# Designing a nanobody against a Sesamum pentatricopeptide repeat protein

The target was a pentatricopeptide repeat-containing protein from Sesamum, possibly a single domain of it.

Target sequence: MINQGLRPDVVTYNNLISGLCKMQRIQEAYNLFEKLESEGVRPDTITYNILIGYYCKAGLFEQAYALLDRGVASGLTPNTVTWHILVTNLLKRVTRRVEYRSDLN

Starting nanobody, numbered sequentially along the chain: EVQLVESGGGQVETGGSLRLSCQASGSTFSSYHMAWFRQRPGKEREFVATIFRNKGVTTYGSSVKGRFTISRDNAKSTVYLQMNSLKPEDTAVYYCYAMTPYSSSWGQGTQVTVSS

None of these binders was made or tested, and all structures and binding effects are computed predictions.

## Design 1: P101W

The CDR3 mutation P101W gave a predicted loss relative to the starting nanobody. The binder's Pro101 had rested against Tyr65 in a target helix, whereas the tryptophan variant could not be placed reliably on the target. Proline is compact and restrains the backbone, so its replacement may have both crowded the site and loosened the loop.

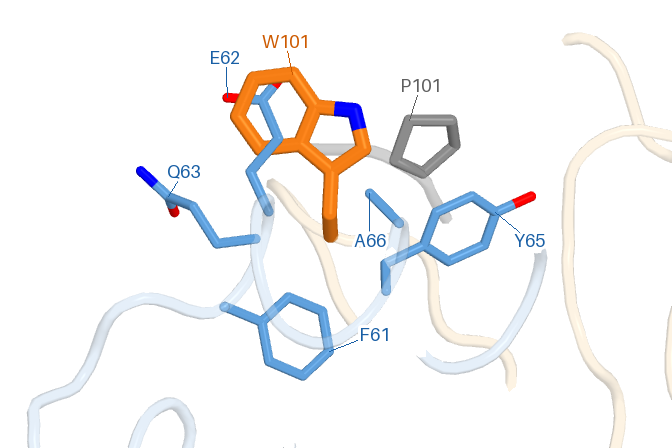
P101W laid onto the earlier design's pose, with the old side chain in gray, the new one in orange and target residues, including Phe61, Glu62 and Tyr65, in blue. In every panel, a dashed line is a polar contact in that particular model; the text goes by what most predictions agree on, which may be fewer bonds.

## Design 2: T100W

With T100W, one position earlier in CDR3, predicted binding was reduced. Thr100 had only grazed the target's Phe61 and Tyr65. A tryptophan might in principle have reached further toward these rings, but the binding geometry became uncertain, perhaps because the loop had no room for it.

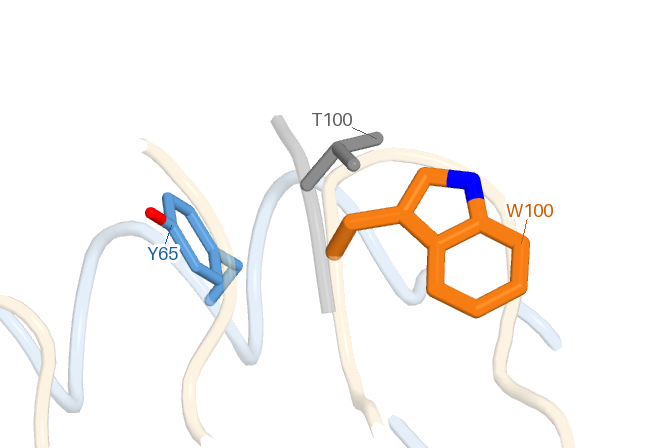
T100W beside the target's Tyr65.

## Design 3: S31I, V57L and S103M

This design combined S31I in CDR1, V57L in CDR2 and S103M in CDR3, and it ranked lower. Originally, the backbone of Ser31 was hydrogen-bonded to the target's Tyr65, Val57 lay against its Val72, and Ser103 brushed its Phe61. All three replacements were larger and hydrophobic. No dependable model of the complex emerged, and the loss could not be assigned to any one of them.

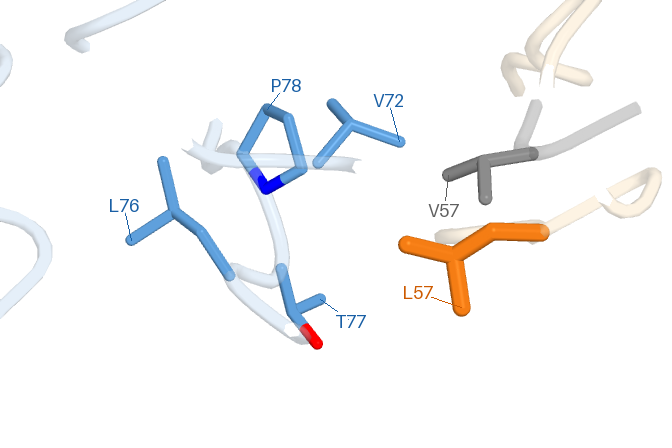
V57L with target residues Val72, Leu76, Thr77 and Pro78.

## Design 4: F52I, R53K and S104N

F52I and R53K in CDR2, together with S104N in CDR3, were inferior by the score. Phe52 had covered the target's Leu68, Val72 and Pro78, Arg53 had formed a salt bridge with Asp69, and Ser104 had lightly touched Phe61. Isoleucine branches close to the backbone, and lysine keeps arginine's charge but offers fewer hydrogen bonds. Either difference could have mattered, but the variant's placement was too uncertain to show which mutation was responsible.

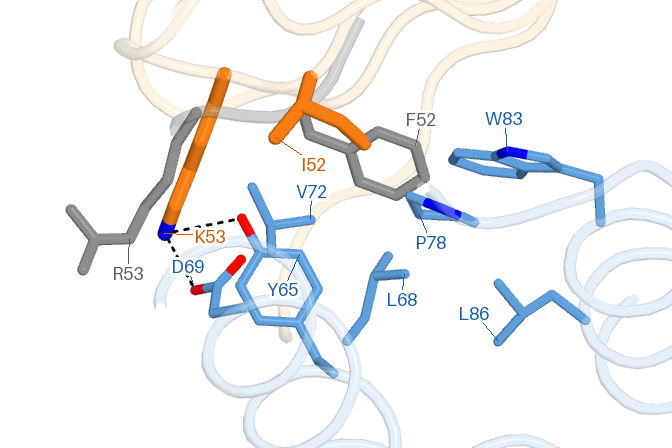
F52I and R53K among target residues including Leu68, Asp69, Val72 and Pro78.

## Design 5: T59V

The CDR2 mutation T59V was expected to make a weaker binder. Thr59 had made only marginal contact with Pro78 in a target loop, yet with valine the nanobody had no well-defined position. Valine has nearly the same shape as threonine but carries a methyl in place of the hydroxyl. This suggested a role for the hydroxyl, although the starting contacts did not reveal one.

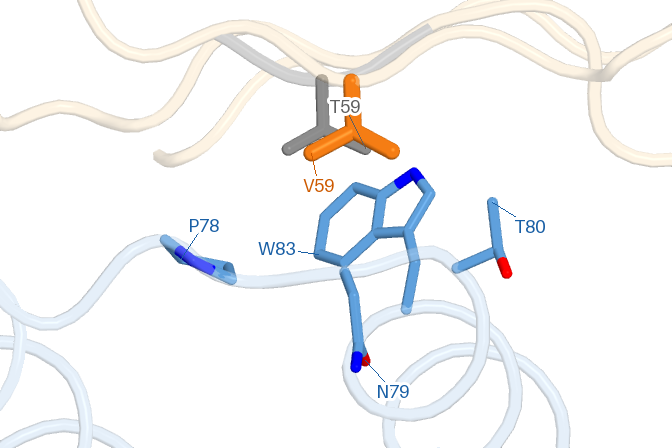
T59V near the target's Pro78, Asn79, Thr80 and Trp83.

## Design 6: H33R

Introducing H33R into CDR1 led to a predicted loss. His33 had nestled against the target's Tyr65 and Leu68, and the arginine variant could not be modelled in a convincing orientation. Even with the target's acidic Asp69 nearby, a long, charged chain was probably a poor substitute for a compact ring on this largely hydrophobic patch. The starting nanobody remained the working design.

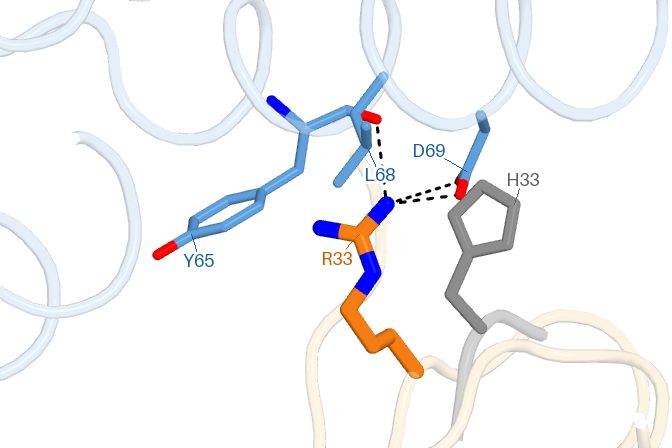
H33R with Tyr65, Leu68 and Asp69 of the target.

## Design 7: T50G

T50G, in CDR2, improved predicted binding and became the working design. Thr50 had made no consistent contact with the target, and Gly50 only grazed its Trp83. The more telling changes were elsewhere: the binder's Ala35 and Thr59 now both lay against Trp83, while Met99 lost its contact with the target's Phe61. Removing the threonine side chain probably made room for the large tryptophan ring to settle against the nanobody.

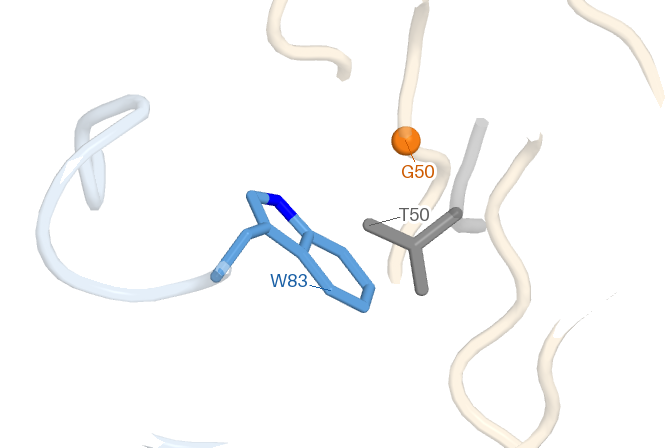
T50G next to the target's Trp83.

## Design 8: M99R

The CDR3 mutation M99R ranked about level with the working design and was not kept. Met99 had contacted the target's Tyr65 and Leu86, whereas Arg99 leaned against Leu90 instead. The hydrocarbon portion of arginine can lie along a nonpolar surface, so one contact may have compensated for the others.

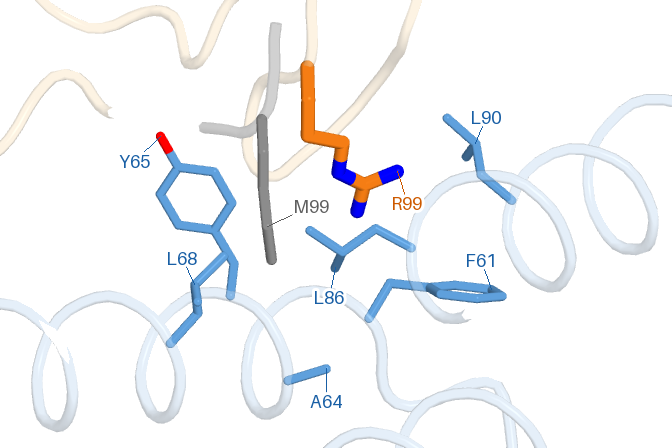
M99R among target residues including Tyr65, Leu86 and Leu90.

## Design 9: M99L

With M99L at the same position, predicted binding was essentially unchanged. Leucine, a hydrophobic residue close to methionine in size, preserved the contacts with the target's Tyr65 and Leu86. The position appeared tolerant of different side chains, and Met99 stayed.

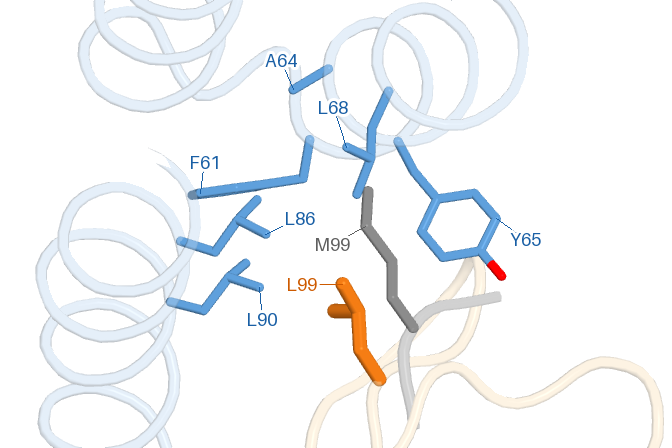
M99L with the target's Phe61, Tyr65, Leu68 and Leu86.

## Design 10: H33W, R53L and T59H

Combining H33W in CDR1 with R53L and T59H in CDR2 produced a large predicted loss. In the working design, His33 lay against the target's Tyr65 and Leu68, and Arg53 paired with Asp69 while hydrogen-bonding to Tyr65. Thr59 now formed a hydrogen bond to the backbone of the target's Pro78 and contacted Asn79, Thr80 and Trp83.

The variant had no credible bound arrangement. Leucine could not supply arginine's polar bonds, and the two larger rings may have crowded their sites, but the individual effects were not separable.

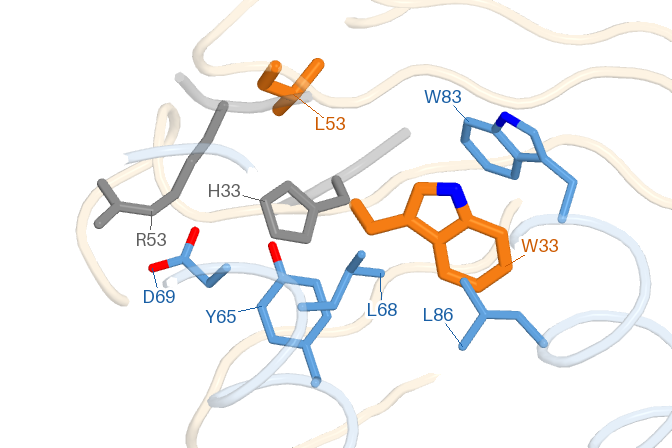
H33W and R53L near target residues including Tyr65, Leu68, Asp69 and Trp83.

## Design 11: F52M

The CDR2 mutation F52M was superior by the score and was carried forward alongside T50G. Met52 touched the same target residues as Phe52 had: Leu68, Val72, Pro78 and Trp83. The contacts alone therefore did not explain the gain. One possibility is that a flexible, unbranched chain fitted this uneven hydrophobic surface better than a rigid ring.

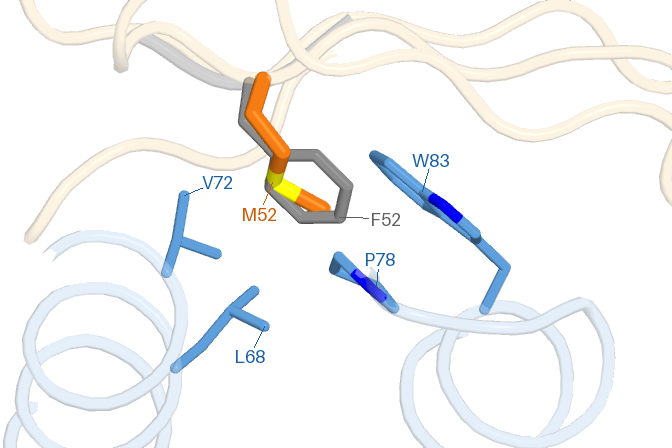
F52M with the target's Leu68, Val72, Pro78 and Trp83.

## Design 12: N54S

N54S, also in CDR2, made no appreciable difference to predicted binding and was set aside. Asn54 had hydrogen-bonded to the target's Asp69 and rested on Val72, while the shorter serine scarcely reached either. Those interactions apparently contributed little, as can happen when water readily replaces a hydrogen-bonding partner.

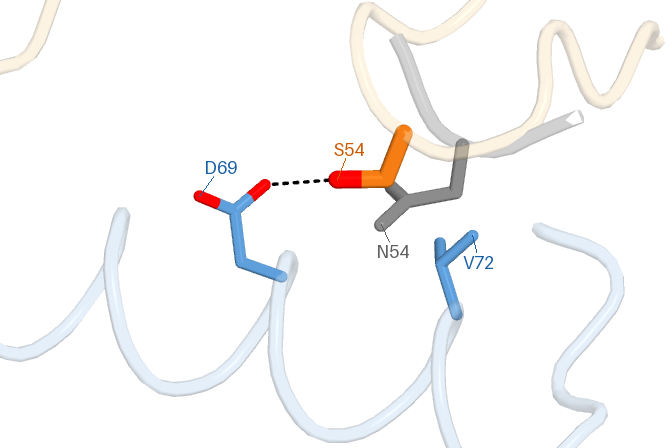
N54S beside Asp69 and Val72 of the target.

## Design 13: S31F

The design carrying S31F in CDR1 was about equal by the score, so the working design kept Ser31. The hydrogen bond to the target's Tyr65 survived, since it came from the binder's backbone. Elsewhere, His33 gained a hydrogen bond to the target's Asp69, Arg53 pressed against that same residue, and Pro101 formed a backbone-to-backbone hydrogen bond with Glu62. These additional contacts did not add up to a predicted gain.

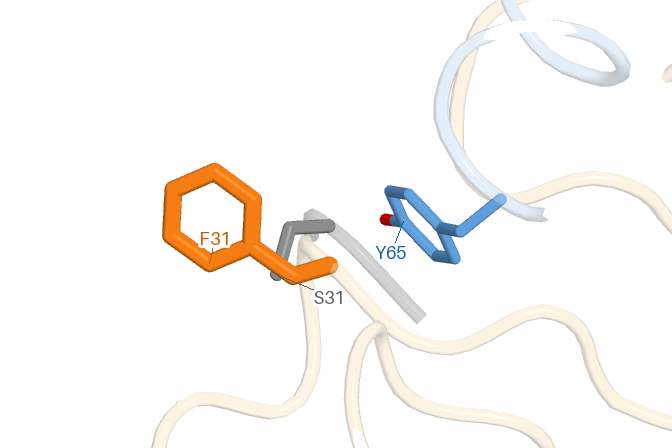
S31F next to the target's Tyr65.

## Design 14: S104F

Predicted binding held steady with the CDR3 mutation S104F, which was not adopted. Ser104 had only skimmed the target's Phe61 and Leu90, whereas phenylalanine made substantial contact with both. A nonpolar ring suited these neighbors chemically, but the closer packing brought no evident advantage.

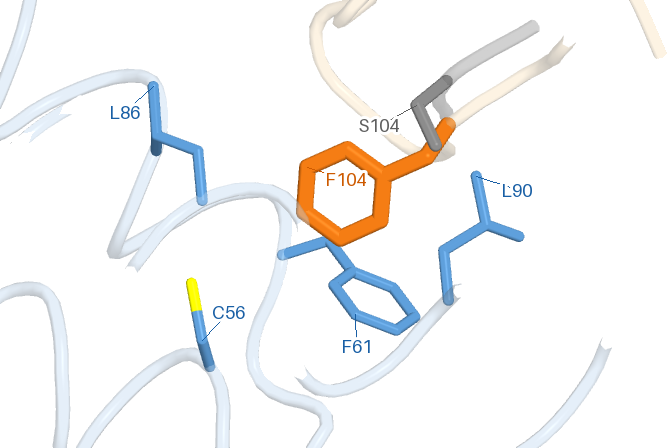
S104F with target residues Cys56, Phe61, Leu86 and Leu90.

## Design 15: S103R

S103R, in CDR3, ranked neither clearly higher nor lower, and serine was retained. Both side chains made only glancing contact with the target's Phe61, and arginine found no acidic partner. The position probably lay at the margin of the interface, where extra length and charge mattered little.

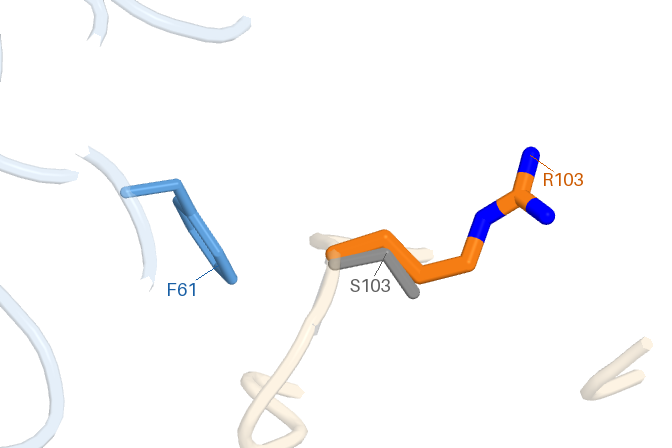
S103R near the target's Phe61.

## Design 16: Y102I

The CDR3 mutation Y102I left the ranking much the same and was not carried forward. Tyr102 had lain against the target's Glu62, while the smaller isoleucine only brushed Glu62 and Phe61. The tyrosine contact thus seemed to contribute little.

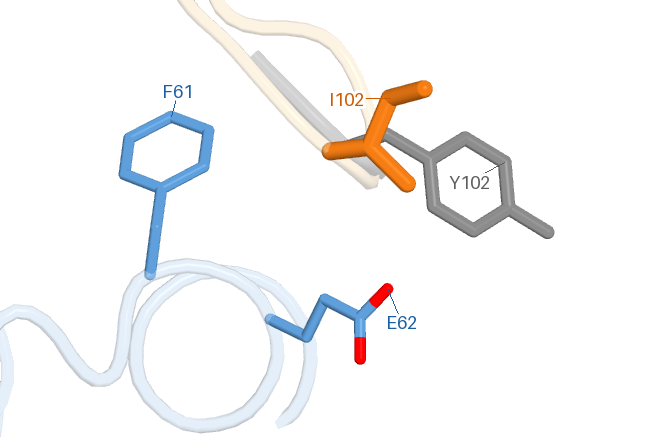
Y102I with Phe61 and Glu62 of the target.

## Design 17: T59P, P101V and S103T

With T59P in CDR2 and both P101V and S103T in CDR3, the nanobody was expected to be a much weaker binder. Thr59 had hydrogen-bonded to the backbone of the target's Pro78 and fitted against Pro78, Asn79 and Trp83. Pro101 had contacted Tyr65, and Ser103 had been just within reach of Phe61.

The variant could not be positioned with any certainty. Proline cannot donate a hydrogen bond and can distort a strand, while valine at 101 would have relaxed a backbone restraint. Both positions had been sensitive in earlier designs, but neither could be singled out here.

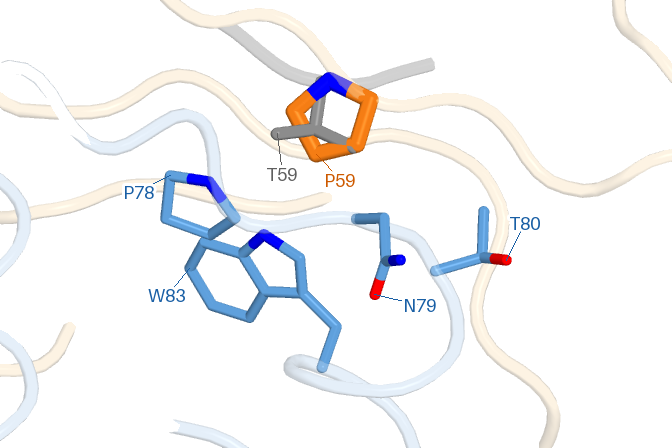
T59P beside the target's Pro78, Asn79, Thr80 and Trp83.

## Design 18: S31F, N54L and S104M

S31F in CDR1, N54L in CDR2 and S104M in CDR3 together gave a predicted gain, and all three entered the working design. Phe31 kept the backbone hydrogen bond to the target's Tyr65. Leu54 lay against Asp69, giving up asparagine's hydrogen bond to it and the contact with Val72, while the binder's His33 gained a hydrogen bond to Asp69. Met104 settled among the target's Phe61, Leu86 and Leu90, where serine had only skimmed Phe61 and Leu90.

Methionine's flexible, nonpolar chain may have suited that hydrophobic cluster, but no design tested it alone. S31F by itself had also produced the His33 bond without ranking higher, so the gain could be credited only to the combination.

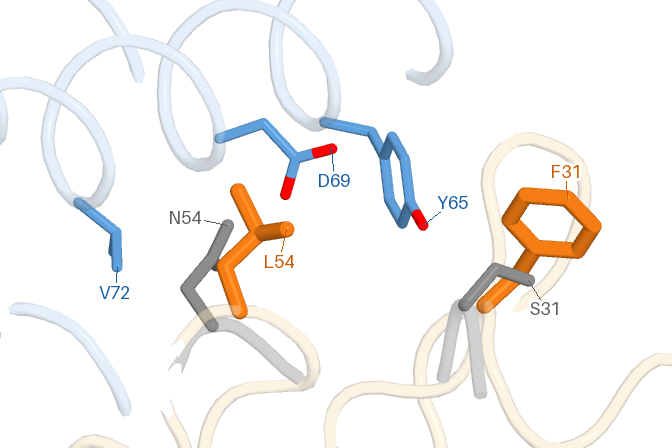
N54L and S31F with the target's Tyr65, Asp69 and Val72.

## The final design

Design 18 was the best overall, carrying S31F, T50G, F52M, N54L and S104M. It ranked far higher than the starting nanobody, although its interface was predicted with only moderate confidence.

Final sequence: EVQLVESGGGQVETGGSLRLSCQASGSTFSFYHMAWFRQRPGKEREFVAGIMRLKGVTTYGSSVKGRFTISRDNAKSTVYLQMNSLKPEDTAVYYCYAMTPYSMSWGQGTQVTVSS

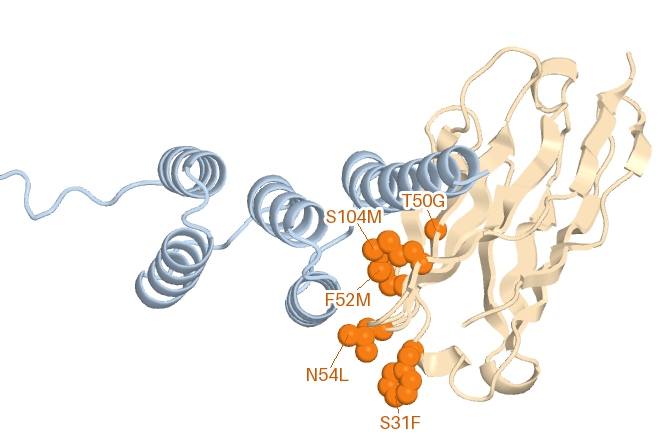
The whole final complex, with the target in pale blue, the binder in pale orange and the side chains that differ from the start as orange spheres.

## What the target wants from a binder

The predictions favored a close hydrophobic fit around the target's Trp83. Glycine at binder position 50 appeared to make room for this ring, which His33, Ala35, Phe37, Phe47, Met52, Thr59 and Tyr97 surrounded in the final model. At binder position 52, facing Leu68, Val72 and Pro78, methionine was preferred to phenylalanine. The target's Phe61, Leu86 and Leu90 offered a second nonpolar patch, reached by Met99 and Met104, although filling position 104 with phenylalanine was not enough for a gain.

The favored polar contacts were a histidine at binder position 33 and an arginine at 53, both engaging the target's Tyr65 and Asp69, and a threonine at 59 bonding to the backbone of Pro78. Proline was favored at 101, against Tyr65. Every design that replaced one of these four residues ranked lower, though Arg53 was only ever changed alongside other positions.

Binder positions 31, 54, 99, 102, 103 and 104 accepted the single substitutions tried with little predicted effect. The predictions argued against tryptophan at 100 or 101, arginine at 33 and loss of the hydroxyl at 59. Overall, they favored making room for the target's side chains and fitting them closely over simply adding bulk.